The target is tRNA(adenine(34)) deaminase.

Target sequence: MINDKHFMDIANLEAQKAFQRGDYPAGCVIVKKGEIITKASSKGITTNNVTAHAELIAISKACKKLKTRFLEDVVVYTNIEPCLMCAKAMVYARIKKVVYGTEHQEYGNKKTFDILKQNGIGKDIEVVSGLDKNKASELLDKFFKTKTQI

Starting binder sequence: DRIVRELKELARRFVEDEQVGLVVDVEDGELAVLIRLESPEGTLIAFFFFGNPAMRESNKRGIEEVKRRLKYLNPEQRRDMERVIELLEEALYQ

All structures and binding outcomes here are predictions from computed models of the interface, not measurements.

## Round 1: D25L and L34Y

Together, D25L and L34Y were expected to reduce affinity greatly relative to the starting design, which remained the reference. Asp25, on the binder's first strand, had formed salt bridges with target Lys17 and Lys39, despite lying near the like-charged Glu14. Leucine offered only nonpolar contact with target Leu13 and Lys39. On the second strand, Tyr34 kept leucine's target partners, Asp9, Asn12 and Leu13. The lost charge pairing was a plausible cause, though binder Ile45 also lost a backbone hydrogen bond to target Lys135.

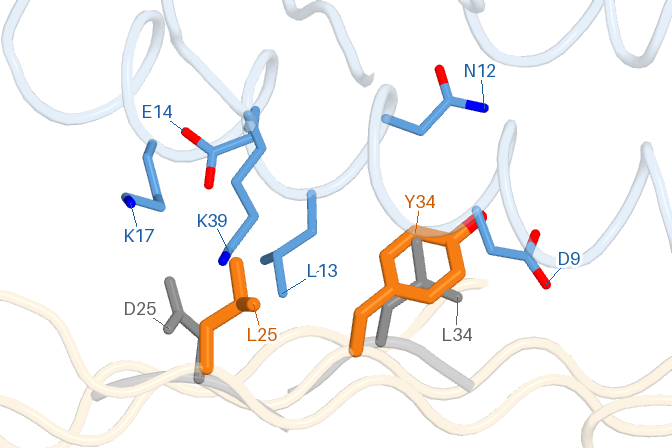
D25L and L34Y near target Leu13, Lys17 and Lys39, with old side chains gray, new ones orange and target residues blue. The close-ups each come from a single predicted structure, whose polar contacts are dashed; the text counts only contacts that most of the models share.

## Round 2: V23H and R36E

A large drop in affinity was predicted for V23H with R36E. Binder Val23 had nestled against target Asp9, Ile10 and Leu13, while binder Arg36 had formed a salt bridge with Asp9. The variant could not be placed confidently, so its contacts were unknown. A polar ring on a partly hydrophobic patch, or an acid facing another acid, could have been responsible.

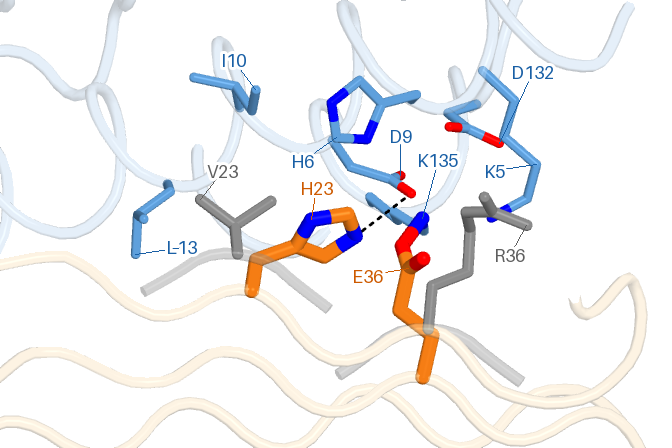
R36E and V23H with target Lys5, Asp9, Ile10 and Leu13.

## Round 3: V33I and F49L

The replacements V33I and F49L were expected to enhance affinity, and this design became the reference. Binder residue 33 only grazed target Leu13, before and after. On the third strand, Phe49 had lain across target Leu13, Gln16, Lys17 and Gln20, whereas Leu49 just brushed Gln20. The thinner contacts did not explain the gain, and neither replacement could be credited alone.

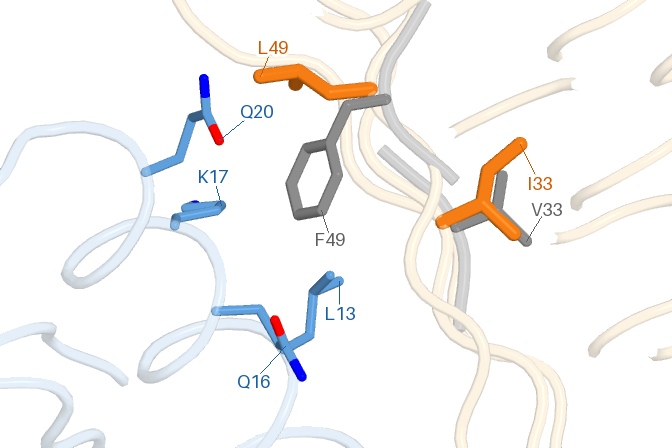
F49L and V33I with target Leu13, Gln16, Lys17 and Gln20.

## Round 4: D25E and E38L

Combining D25E with E38L was expected to reduce affinity. Binder Glu25 preserved the salt bridges to target Lys17 and Lys39 and added contact with Leu13. Binder Leu38 gave up glutamate's salt bridge to target Lys5 and found no stable partner. Either the longer acid fitted less well or leucine was poorly suited to the charged surroundings of position 38; the pair could not distinguish these explanations.

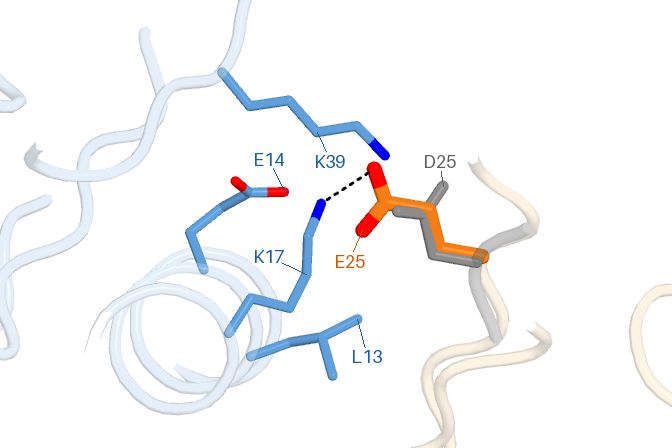
D25E with target Leu13, Glu14, Lys17 and Lys39.

## Round 5: V15L and D25A

Predicted affinity fell with V15L and D25A. In the binder's first helix, Leu15 rested against target His6 as valine had. Binder Ala25, short and uncharged, lost the salt bridges and scarcely reached target Leu13 and Lys39. As in round 1, this suggested that the acid was useful, although it was not replaced alone.

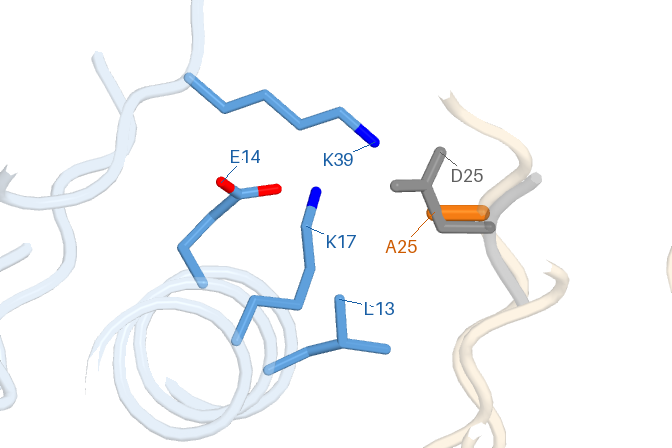
D25A with target Leu13, Glu14, Lys17 and Lys39.

## Round 6: A32Y

A32Y was expected to leave affinity about the same, and it was not kept. Ala32, on the binder's second strand, had touched target Lys17, and the larger tyrosine reached Leu13 as well. There was apparently room for a ring, but the extra contact brought no clear benefit.

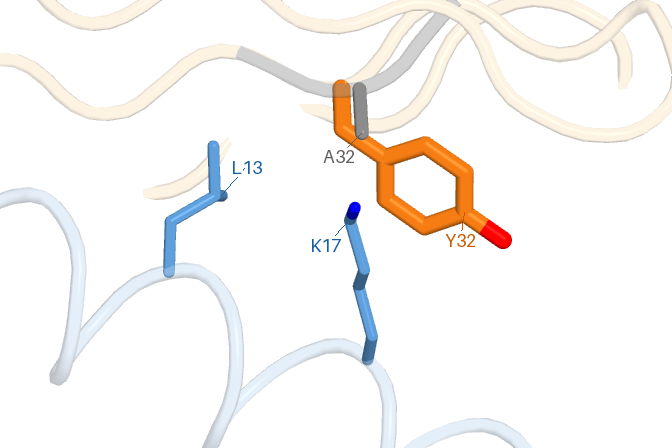
A32Y with target Leu13 and Lys17.

## Round 7: E16N and R36Y

E16N plus R36Y was expected to reduce affinity sharply. In a binder loop, Asn16 hydrogen-bonded to target Asn3, which glutamate had only skimmed. Binder Tyr36 leaned on target Asp9 and Lys135 but could not reproduce arginine's salt bridge to Asp9. Binder Glu38 also lost its pairing with target Lys5. Disruption of this charged cluster probably outweighed the new hydrogen bond.

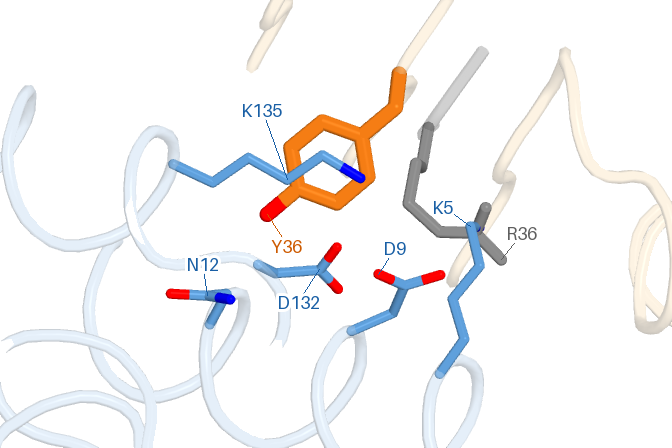
R36Y with target Lys5, Asp9 and Lys135.

## Round 8: L34Y and E38D

Little change in affinity was predicted for L34Y with E38D, and the reference stood. Binder Tyr34 retained contact with target Asp9, Asn12 and Leu13 and extended to Gln16. The shorter Asp38 still paired with target Lys5 while avoiding the like-charged Asp132. Tyrosine thus seemed tolerable here, pointing toward D25L as the main problem in round 1.

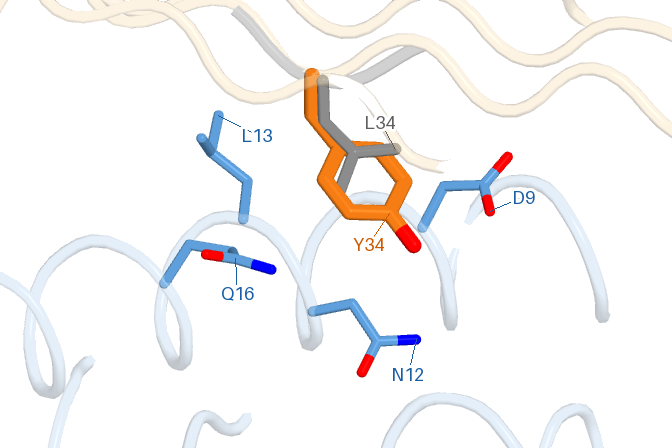
L34Y with target Asp9, Asn12, Leu13 and Gln16.

## Round 9: L34V and L49F

With L34V and L49F, the expected affinity was much lower. Binder Val34 reached only target Asp9, losing Asn12 and Leu13. The restored Phe49 covered target Leu13, Gln16 and Gln20, but binder Val23 lost contact with Leu13, and binder Met55 with Gln20. Valine may have been too short to fill its site, though the returning ring may also have contributed.

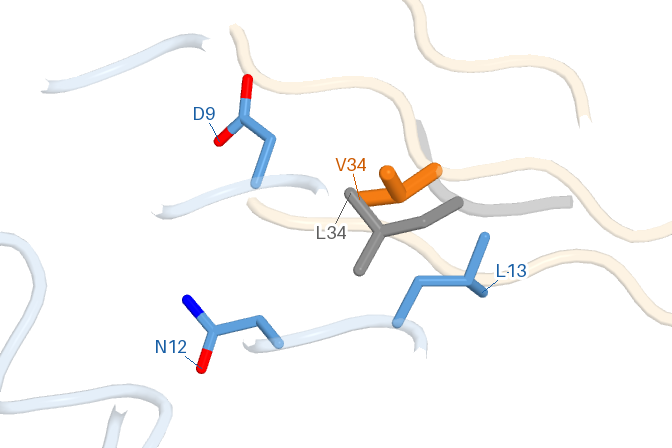
L34V with target Asp9, Asn12 and Leu13.

## Round 10: L34M

On its own, L34M was expected to reduce affinity substantially. Methionine met the same target residues as leucine, Asp9, Asn12 and Leu13, so the contacts did not account for the loss. Its flexible, unbranched chain may have fitted less snugly.

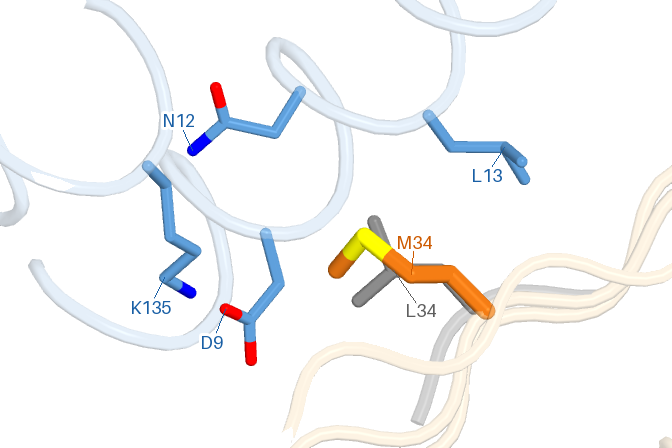
L34M with target Asp9, Asn12, Leu13 and Lys135.

## Round 11: I45F

I45F was expected to enhance affinity, and it joined V33I and F49L in the new reference. On the binder's third strand, Ile45 had contacted only target Lys135 in the previous reference. Phenylalanine spanned both Lys135 and the target loop residue Asp132. Even charged residues have carbon-rich portions, and a broad ring plausibly covered these better.

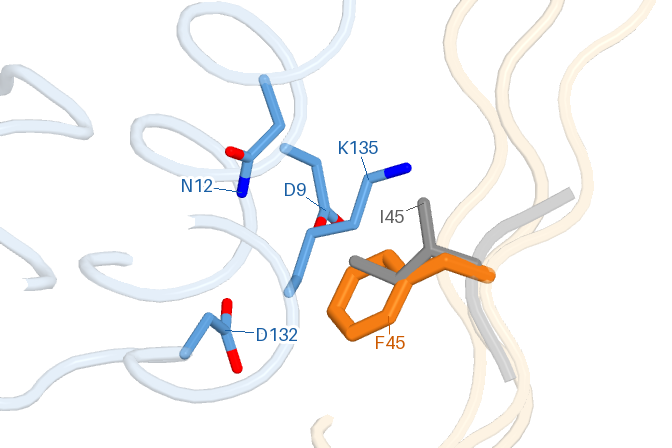
I45F with target Asp9, Asn12, Asp132 and Lys135.

## Round 12: E38D and F45I

Modelled affinity declined when E38D was paired with F45I. Binder Asp38 kept the salt bridge to target Lys5, while Ile45 withdrew from target Asp132. A new backbone hydrogen bond from binder Thr43 to target Lys135 evidently did not compensate. Since round 11 had isolated the benefit of phenylalanine, its removal was the likelier cause.

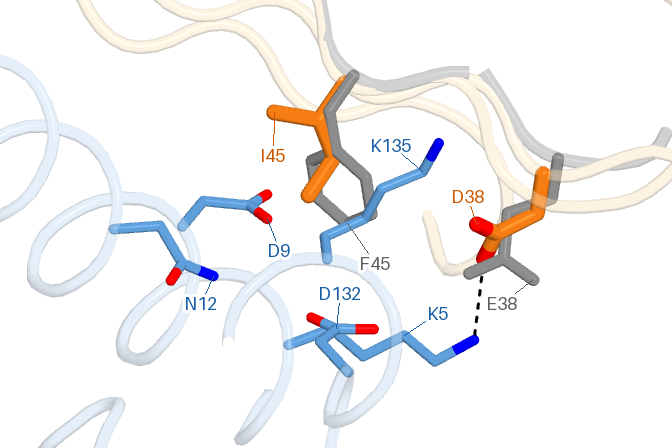
F45I and E38D with target Lys5, Asp132 and Lys135.

## Round 13: I33E

The replacement I33E was expected to reduce affinity. Both side chains made only glancing contact with target Leu13, leaving the result unexplained at the interface. Glutamate favors strands less than isoleucine does and may have supported the binder's own fold less well.

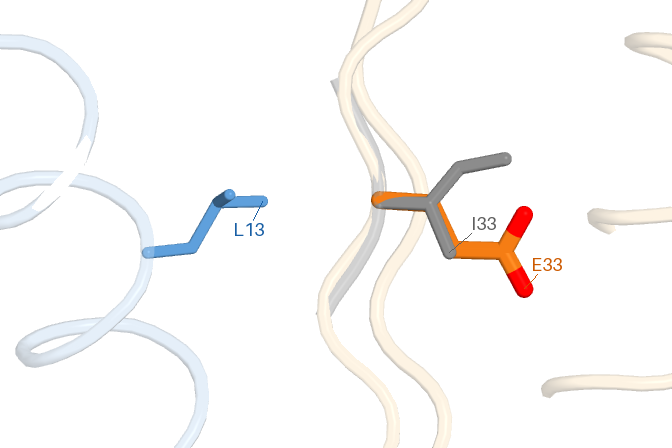
I33E with target Leu13.

## Round 14: E38R

E38R made no appreciable difference to predicted affinity and was set aside. Binder Arg38 lost the salt bridge to target Lys5, now barely within reach, but the unfavorable pairing with target Asp132 disappeared too. Binder Arg36 also no longer sat near Lys5. These effects may have cancelled.

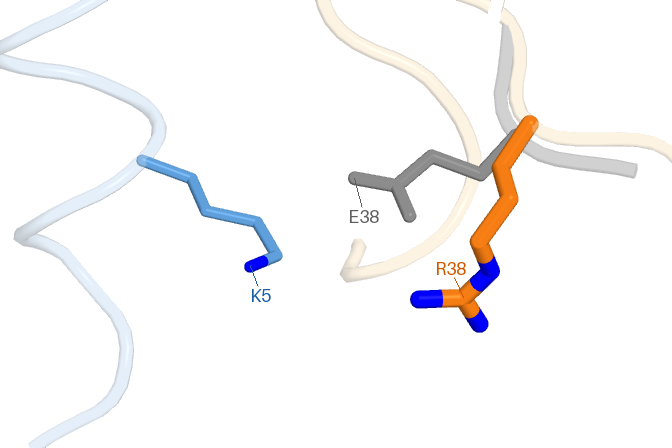
E38R with target Lys5.

## Round 15: F47H

Lower affinity was expected from F47H. Phe47, on the binder's third strand, had covered target Leu13, Gln16 and Gln20. Histidine kept Gln16 and hydrogen-bonded to target Lys135, but left Leu13 and Gln20. The polar bond seemed a poor exchange for hydrophobic cover over Leu13.

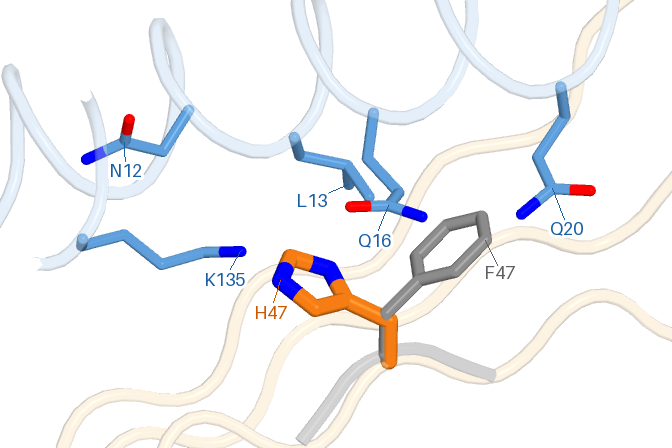
F47H with target Leu13, Gln16, Gln20 and Lys135.

## Round 16: D25P

D25P was expected to reduce affinity severely. Proline abolished the salt bridges to target Lys17 and Lys39, and binder Glu27 lost its own bridge to Lys17. Lacking a backbone amide hydrogen, proline may also have distorted the strand, so the loss could not be assigned to charge alone.

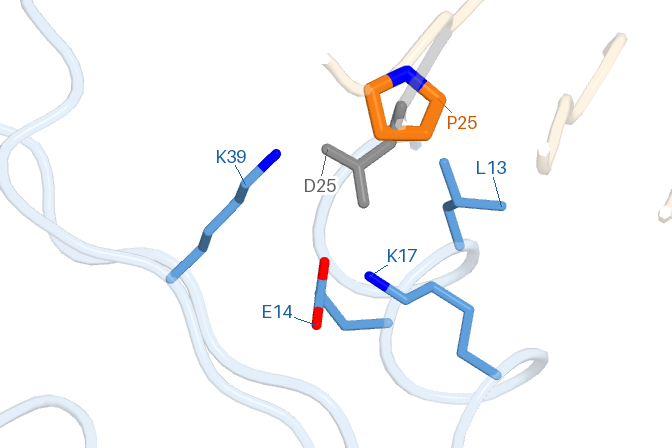
D25P with target Leu13, Glu14, Lys17 and Lys39.

## Round 17: E38Q

Affinity was predicted to hold roughly steady with E38Q, leaving the reference unchanged. Binder Gln38 exchanged the salt bridge to target Lys5 for a hydrogen bond and removed the charge conflict with target Asp132. A negative charge here appeared dispensable.

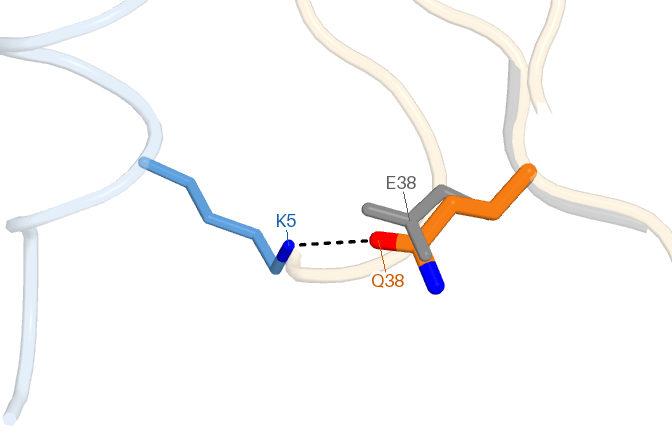
E38Q with target Lys5.

## What the predictions favor

The best design was the reference from round 11, carrying V33I, I45F and F49L. It had a confidently modelled interface and was expected to bind far more strongly than the starting design.

Final binder sequence: DRIVRELKELARRFVEDEQVGLVVDVEDGELAILIRLESPEGTLFAFFLFGNPAMRESNKRGIEEVKRRLKYLNPEQRRDMERVIELLEEALYQ

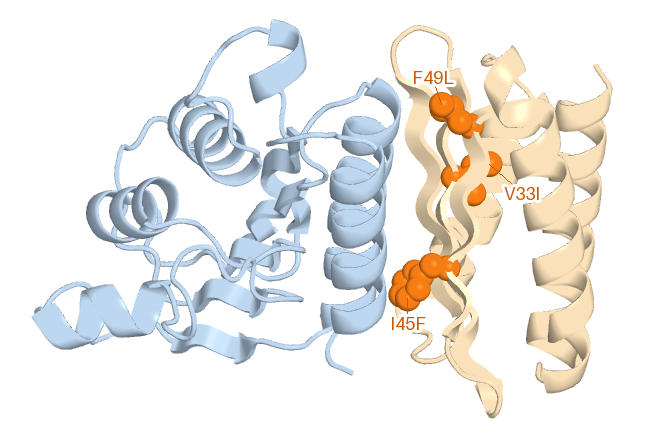
The final complex, with the target pale blue, the binder pale orange and the side chains changed from the start as orange spheres.

The predictions favor a binder whose strands lay hydrophobic side chains over the target helix around Leu13. Binder Val23, Leu34 and Phe47 provide that cover. Position 34 is sensitive to shape: leucine suits it and tyrosine appears tolerated, but methionine and probably valine are best avoided. Phenylalanine is preferred to histidine at binder position 47, and to isoleucine at 45, where it spans target Asp132 and Lys135. Binder Ile33 and Leu49 are favored as a pair, although they contact the target only modestly.

Around this center, the models favor complementary charges: binder Asp25 facing target Lys17 and Lys39, binder Glu27 beside Lys17, and binder Arg36 facing target Asp9. Every variant that replaced Asp25 or Arg36 had lower predicted affinity, though most carried a second replacement. Binder position 38 accepts a range of polar side chains. The predictions argue against proline at 25, an acid at 33, and giving up the salt bridges of Asp25 or Arg36 for extra surface contact.